Interviewer: The target is a DUF5606 domain-containing protein, with this sequence: MSLEKILSISGKPGLYVLKVQTRTGFVAESLLDGKKITVSLKSNVSLLSEISIYTYESEKPLAEIMQNIAKRENNGQTISHKEDNATLLSYFREVLPEYDEERVYASDVKKIVSWYNTLQEKGLLVADAPAVAEEDTTPTTEEVVAEKAKAPAKKAKAKKE

The starting binder is a nanobody, numbered sequentially along its chain rather than by an antibody scheme: QVQLVESGGGSVQAGGSLRLSCAASGVPGNFYAMGWFRQAPGKQREFVAAILHLGGITYYADSVKGRFTITRDNAKNTMYLQMDSLKPEDTAVYYCNAVKLNISGDLEEYWGQGTQVTVSS

Computed backbone of the complex, before any changes:
């Protein structure tokens, strides 16, 4: 299962498929309505392949969690993100028994099951990503003002400065 | 358990080149970002370069722009820093850094133990 081109964009509903990288940002296609949007380099965008879930000893990649859900559900839909918190957390305990109950919240489980159901409906939970005609968008010049690594979160900045 | 191990440090004359490597193990999926920081004796750790997973976007400190190049090999879970036109001011311990994104939006930061780079006149 590959989530390498699946995006979550802050402030925008649903999931997106990364289509091309351009000089000024990215072109992404909505899984909700198929419309393409341009997303700037400064937008809060996350690849699902970058996301992990806390366990007591470490972390597990979201892709592995999605595979576990798919196996449990025989590649069908799972429980609705609209279930109550107790139901969602109980379900997740079965999916990932080692999840860190102090750091993983019902709201996180809602995202996971909602995203799973979206990706399952679109047939994107298979071993390979859908074939996508990719345009070579290697920028001739991509200038980034030299700065500290853009701190993706204030937490990382605070610990090492 | 995530571990970052730097290699490739050493001594070189000014104008020379070195290539640093950072091998990651125990990684749960992809890092949101990886990068290099450095610390000279008696000075604060300073940013050198970073590479985002999304699109391979790179950032450089002004002091190294045009001389250093950061790259990544996802298949080997390894990041590289090619350092050309080295100056005595580049002498420092170089640290590999990586940032992992959590489902809640939190970032977990990981550091290597560092590798010494010494540039003599």
């Amino acid at each position: 299962m590959s989530l390498e081109k699946i995006l979550s964009i802050s402030g925008k509903p649903g999931l997106y498929v990364l289509k091309v990288q351009t000089r000024t940002g990215f072109v992404a296609e909505s899984l909700l309505d198929g419309k393409k949007i341009t997303v700037s380099l400064k937008s809060n965008v996350s690849l699902l392949s970058e996301i992990s879930i806390y366990t007591y000893e470490s972390e597990k990649p979201l892709a592995e969690i999605m595979q576990n859900i798919a196996k449990r559900e025989n590649n069908g839909q799972t429980i609705s993100h609209k279930e109550d918190n107790a139901t969602l957390l109980s379900y997740f305990r079965e999916v990932l028994p080692e999840y860190d109950e102090e750091r993983v919240y019902a709201s996180d489980v809602k995202k996971i099951v909602s995203w799973y159901n979206t990706l399952q409906e679109k047939g994107l939970l298979v071993a390979d990503a859908p074939a996508v005609a990719e345009e070579d968008t290697t920028p001739t010049t991509e200038e980034v003002v030299a700065e500290k690594a853009k701190a993706p979160a204030k937490k990382a900045k605070a610990k090492k400065e | 358990q995530v571990q970052l191990v730097e290699s490739g440090g050493g001594s070189v004359q000014a104008g020379g080149s070195l290539r640093l490597s950072c091998a990651a193990s125990g990684v749960p999926g992809n890092f949101y970002a990886m990068g290099w920081f450095r610390q000279a004796p008696g000075k604060q750790r300073e940013f050198v370069a970073a590479i985002l997973h999304l699109g391979g976007i790179t950032y450089y400190a002004d002091s190294v722009k045009g001389r250093f190049t950061i790259t990544r090999d996802n298949a080997k879970n390894t990041m590289y820093l090619q350092m050309d036109s080295l100056k005595p001011e580049d002498t420092a311990v170089y640290y590999c850094n990586a940032v992992k994104l959590n489902i809640s939006g939190d970032l977990e930061e990981y550091w290597g133990q560092g590798t010494q780079v010494t540039v003599s006149s």

Where do they meet?

Designer: Every structure and effect on binding here is computed, not measured. The binder's CDR2 rests on a hydrophobic patch formed by the target's F26, L41, V45 and L47. CDR3 pairs its backbone with the target's strand at S52 and sets I103 among the target's I51, I53, I112 and W115. CDR1 lies near the target's acidic E4, E50 and E59.

Interviewer: Is predicted binding enhanced by the F31E variant?

Designer: No, greatly diminished. The binder's F31, in CDR1, only grazes the target's E50, and with glutamate there the model finds no reliable pose. A negative charge beside E50 is a plausible cause, though the ring may also support the loop.

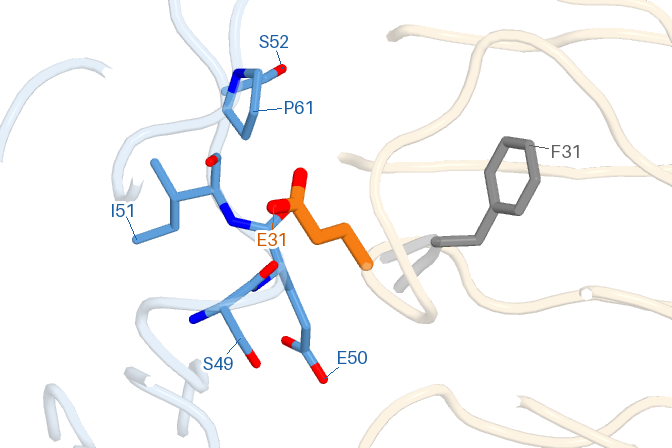
F31E laid onto the parent's pose near the target's S49, E50 and I51, with the old side chain gray, the new one orange and target residues blue. Each close-up shows one of several predicted models, with close polar atoms joined by dashes; the description keeps to bonds found in a majority of the models.

Interviewer: Choose one label for Y32N/S104T: beneficial, detrimental or neutral.

Designer: Strongly detrimental, by prediction. The binder's Y32 brushes the target's V45 and E50, while S104, in CDR3, brushes the target's Y54, D108 and K111. The variant has no dependable placement. Such light contacts don't explain the loss, and neither swap can be blamed alone.

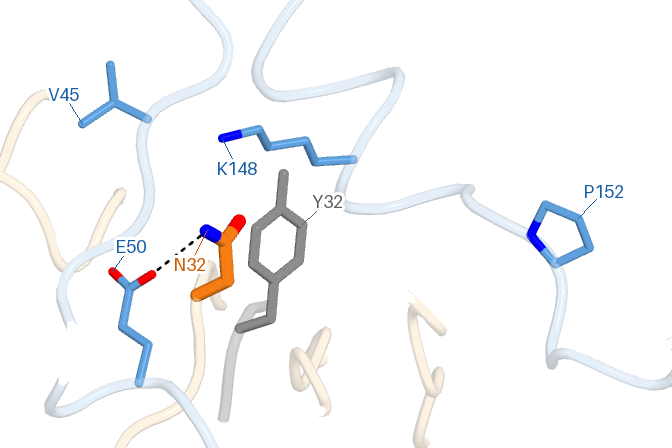
Y32N with the target's V45, E50, K148 and P152.

Interviewer: In which direction does Y59R push predicted binding?

Designer: Nowhere; it stays about level. The binder's Y59, in CDR2, has no lasting contact. In a shifted pose, arginine lies against the target's A146, and the binder's L52 meets the target's A149. Both alanines belong to a tail whose sequence looks flexible, which may be why touching it adds little.

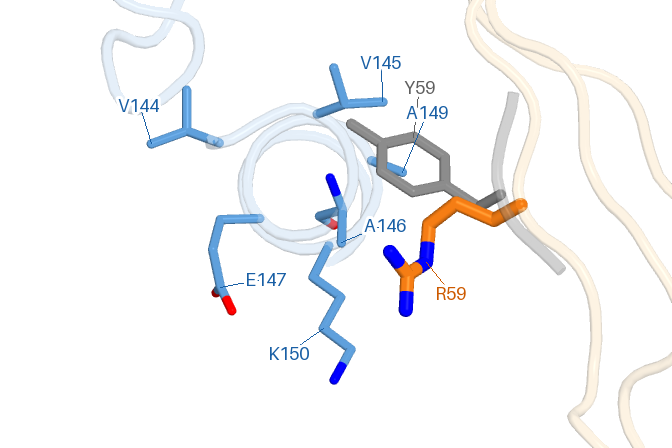
Y59R beside the target's V145, A146, E147 and A149.

Interviewer: Would the binder be expected to bind better or worse after L54P?

Designer: Much worse, apparently. The binder's L54 sits in CDR2 against the target's F26, V45 and L47, and proline leaves no convincing pose. Leucine suits that greasy patch. Proline has less reach and restricts the backbone, so it probably costs both packing and loop shape.

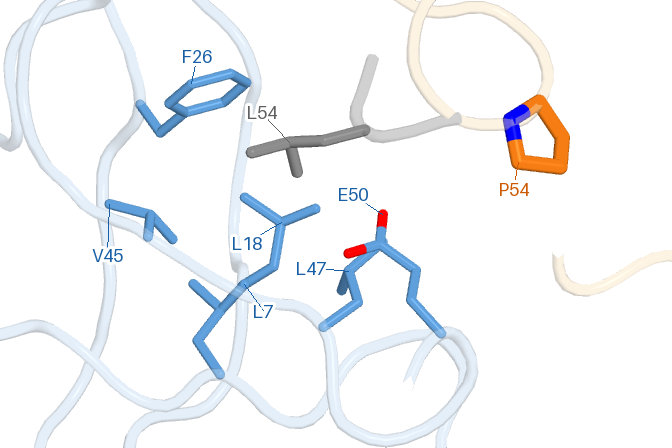
L54P laid onto the parent's pose, facing the target's F26, V45 and L47.

Interviewer: Would L101G likely compromise the binder's hold on the target?

Designer: Yes, the prediction is a weaker hold. The binder's L101, in CDR3, covers the target's I51 and hydrogen-bonds through its backbone to the target's S52. Glycine keeps the bonding but gives up the packing. The pose moves, and the binder's E108 loses its hydrogen bond to the target's Y54. Backbone pairing seems to need a nonpolar side chain alongside it.

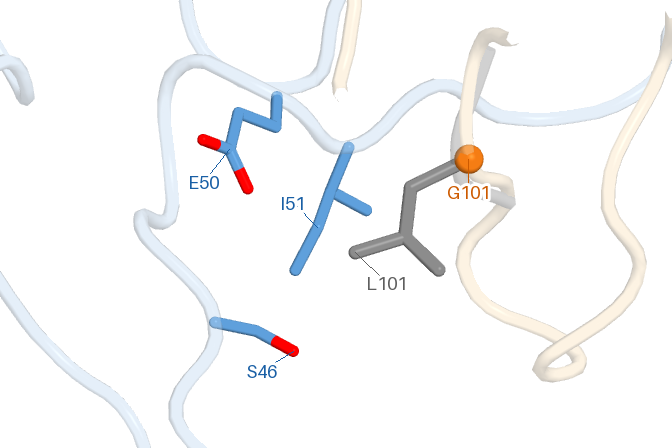
L101G next to the target's S46, E50 and I51.

Interviewer: Does Y32L enhance predicted binding?

Designer: No, it is essentially unaltered. Leucine still grazes the target's E50, though no longer V45. As the pose adjusts, the binder's N30 trades a hydrogen bond to the target's E4 for one to S49 and leans on E50. The binder's P28 reaches the target's S52, while G55 loses its backbone bond to the target's Q21. Gains and losses appear to cancel, and tyrosine looks dispensable here.

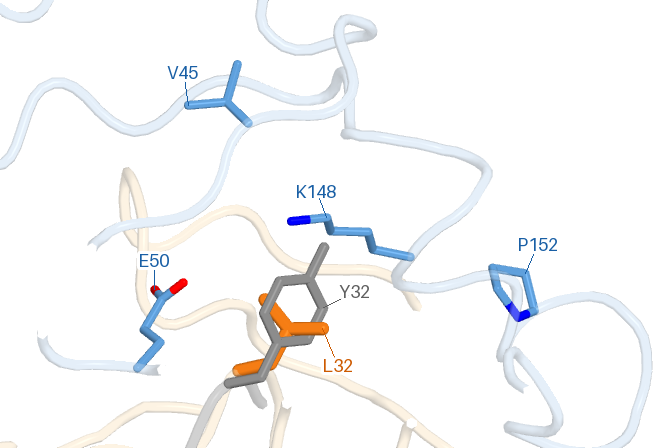
Y32L with the target's V45, E50, K148 and P152.

Interviewer: Is N102Y beneficial, detrimental or neutral?

Designer: It is predicted to be strongly beneficial, and becomes the parent sequence. The binder's N102, in CDR3, hydrogen-bonds to the backbone of the target's S52 and rests against Y54. Tyrosine spreads across the target's S52, Y54 and E59 and hydrogen-bonds to E59. A broad ring with a hydroxyl at its tip plausibly suits this strand surface, covering it while reaching the acid.

The pose shifts too. The binder's N30 moves from the target's E4 to S49 and E50, and A33 meets the target's P152. The binder's H53 leaves the target's L47, and L101 sheds a backbone bond to S52 while staying paired with it.

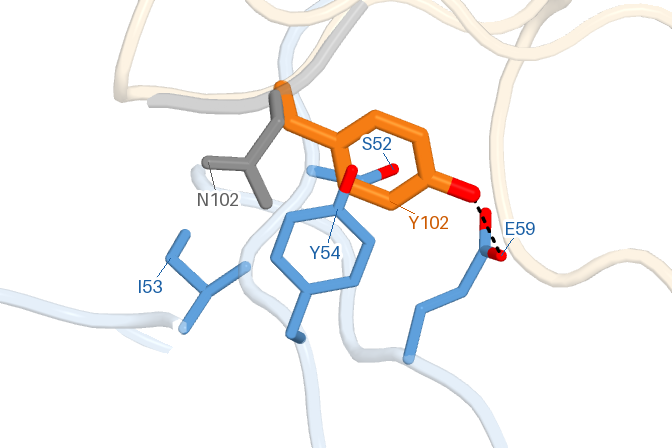
N102Y against the target's S52, I53, Y54 and E59.

Interviewer: Which way does L101Q move predicted binding?

Designer: Downward. In the new parent, the binder's L101 lies against the target's E50 and I51. Glutamine keeps the backbone pairing and hydrogen-bonds to the target's S46, but loses that packing. In the altered pose, the binder's H53 switches from the target's E4 to E50, and the binder's Y32 and A33 lose their packing. As with glycine, uncovering I51 is a likely cost, and a new polar contact doesn't repay it.

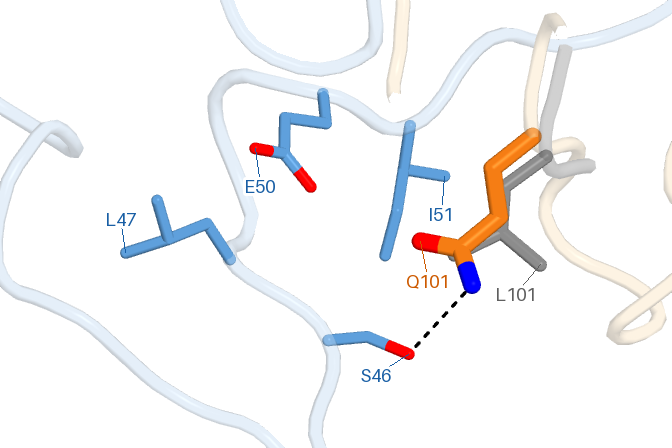
L101Q among the target's S46, L47, E50 and I51.

Interviewer: Should binding be better or worse after Y102D?

Designer: Far worse, according to the model, which can no longer place the binder with confidence. Aspartate removes the ring from the target's S52 and Y54 and brings a negative charge near E59. The similarly sized asparagine allows a pose in the starting design, so charge is probably part of the trouble.

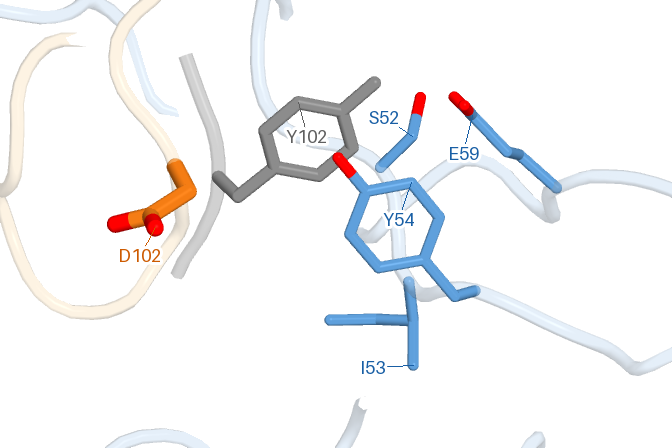
Y102D with the target's S52, I53, Y54 and E59.

Interviewer: Is A33G likely to loosen the hold?

Designer: Unlikely; the predicted hold stays about the same. The binder's A33, in CDR1, touches the target's P152, and glycine has no steady partner. The pose drifts and the binder's L101 slips off the target's E50. Neither contact appears to carry much weight.

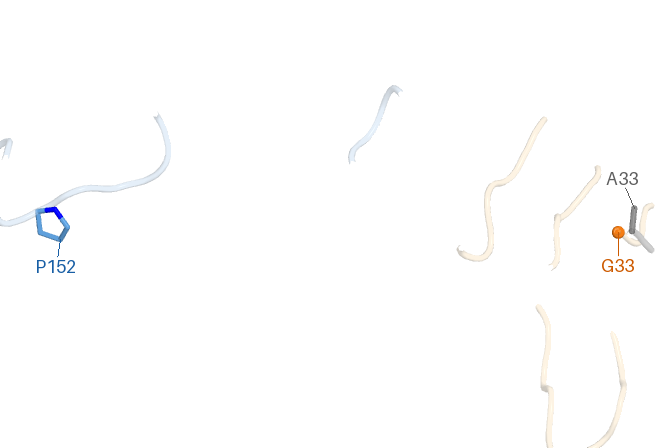
A33G near the target's P152.

Interviewer: Is binding enhanced by L107R?

Designer: No, the prediction is essentially unchanged. The binder's L107, in CDR3, makes no steady contact, and arginine merely skims the target's N44. The pose shifts, again parting the binder's A33 from P152 and L101 from E50. The new charge finds no acidic partner, which may explain why it earns nothing.

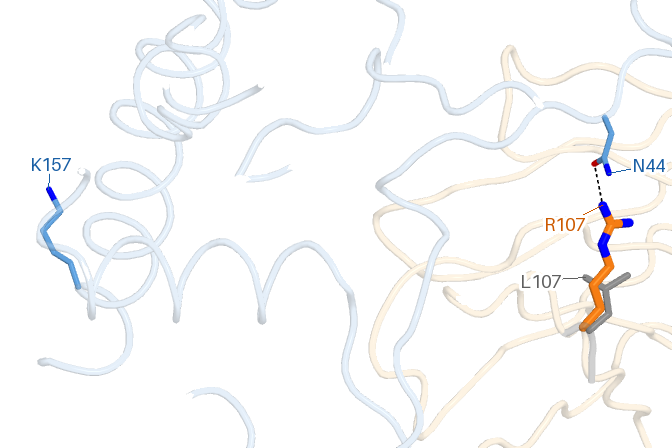
L107R with the target's N44 and K157.

Interviewer: Which label fits Y32H: beneficial, detrimental or neutral?

Designer: Beneficial, by prediction, so it joins N102Y in the parent sequence. The binder's Y32 by now rests on the target's E50. Histidine keeps that packing and adds a hydrogen bond to E50, while the binder's A33 lets go of the target's P152. The smaller ring seems to put a donor where the glutamate can use it, something leucine cannot offer. Polarity alone may not suffice, since asparagine fares poorly here, although that variant also carries S104T and has an earlier parent.

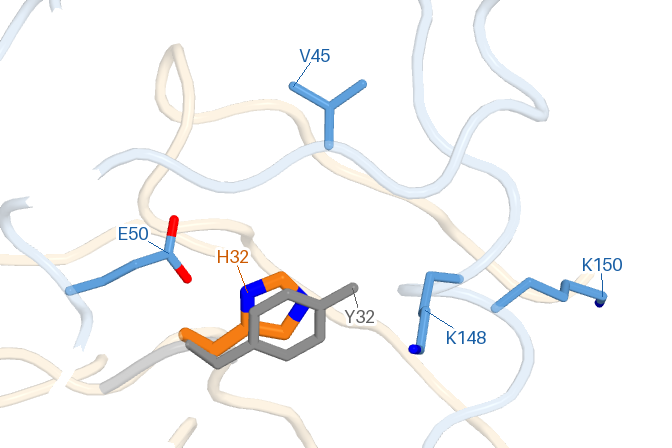
Y32H beside the target's V45 and E50.

Interviewer: In which direction does L52K/G55L push binding?

Designer: Upward, in the model, and both CDR2 swaps enter the parent sequence. The binder's L52 has no stable contact, and lysine only brushes the target's V45. The binder's G55 hardly reaches the target's Q21, whereas leucine, with a shift in pose, nestles against L18, Q21 and F26. Covering more of the hydrophobic patch is an attractive explanation, but the swaps arrive together, so neither can take the credit alone.

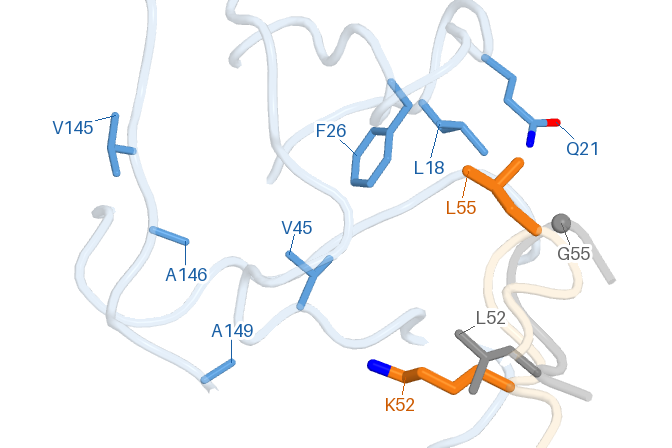
L52K/G55L with the target's L18, Q21, F26 and V45.

Interviewer: Would the binder do better or worse with F31L/V99L?

Designer: Neither; predicted binding is similar. The binder's L31 grazes the target's E50 as phenylalanine does, and position 99, in CDR3, has no steady contact either way. The pose adjusts, with the binder's K100 gaining a hydrogen bond to the backbone of the target's E50 and D106 losing one to the target's Y54. In this pairing, position 31 does without a ring, which fits charge being the problem with glutamate.

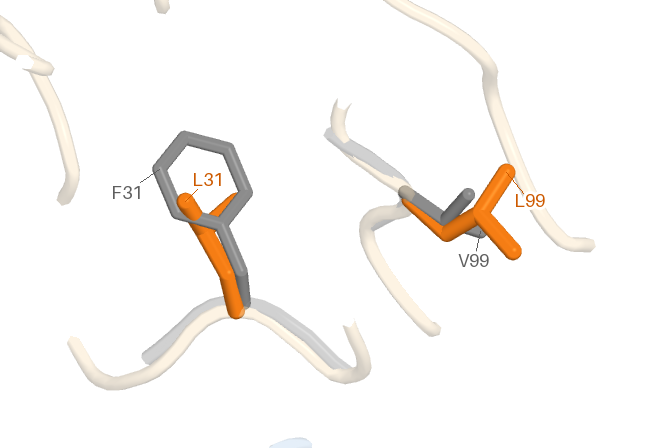
F31L/V99L, with no target residue close enough to be drawn.

Interviewer: Would N30P likely compromise the hold?

Designer: Unlikely; it is predicted to stay much the same. In this parent, the binder's N30, in CDR1, hydrogen-bonds to the target's E4 and the backbone of S49, and lies against E50. Proline keeps only the packing, and the shifted pose takes the binder's L55 off the target's L18. The contacts don't explain why these losses cost so little.

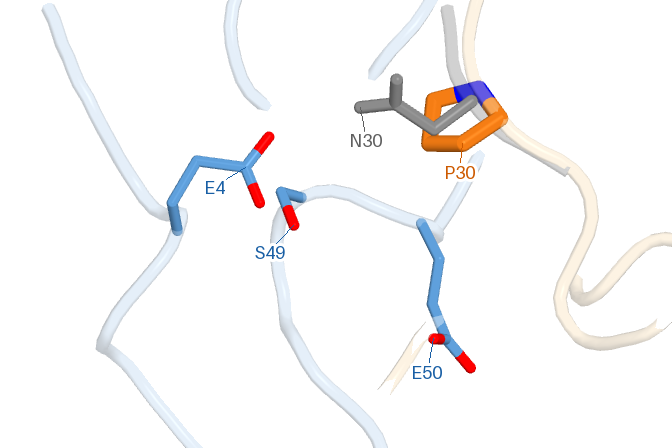
N30P near the target's E4, S49 and E50.

Interviewer: Which design comes out best overall?

Designer: The one carrying Y32H/L52K/G55L/N102Y, which has a confidently modelled interface and is predicted to bind far better than the start: QVQLVESGGGSVQAGGSLRLSCAASGVPGNFHAMGWFRQAPGKQREFVAAIKHLLGITYYADSVKGRFTITRDNAKNTMYLQMDSLKPEDTAVYYCNAVKLYISGDLEEYWGQGTQVTVSS

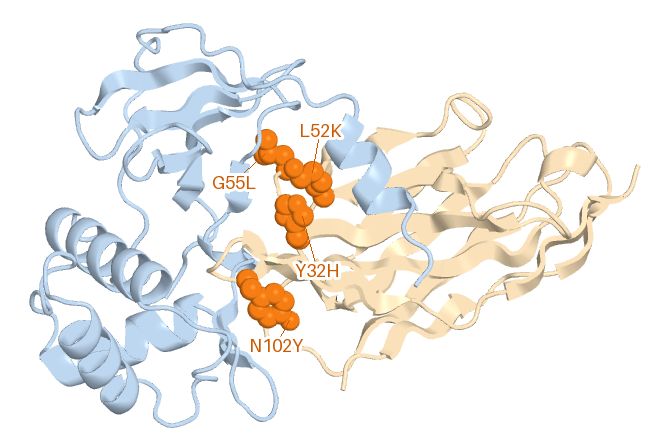
The final complex, with the target pale blue, the binder pale orange and the side chains that differ from the start as orange spheres.

Interviewer: What does this target want from a binder?

Designer: The predictions favor a CDR3 paired with the target's strand at S52, with leucine at binder position 101 covering the target's I51 and tyrosine at 102 spanning the target's Y54 and E59. The binder's I103 sits among the target's I51, I53, I112 and W115, though no variant tests it. In CDR2 they favor leucine at 54 and, together with lysine at 52, leucine at 55, over the patch around the target's F26. In CDR1 they favor histidine at 32, bonding to the target's E50.

They disfavor acidic side chains at binder positions 31 and 102, near the target's glutamates, as well as proline at 54 and glycine or glutamine at 101. Contacts with the target's tail appear to count for little.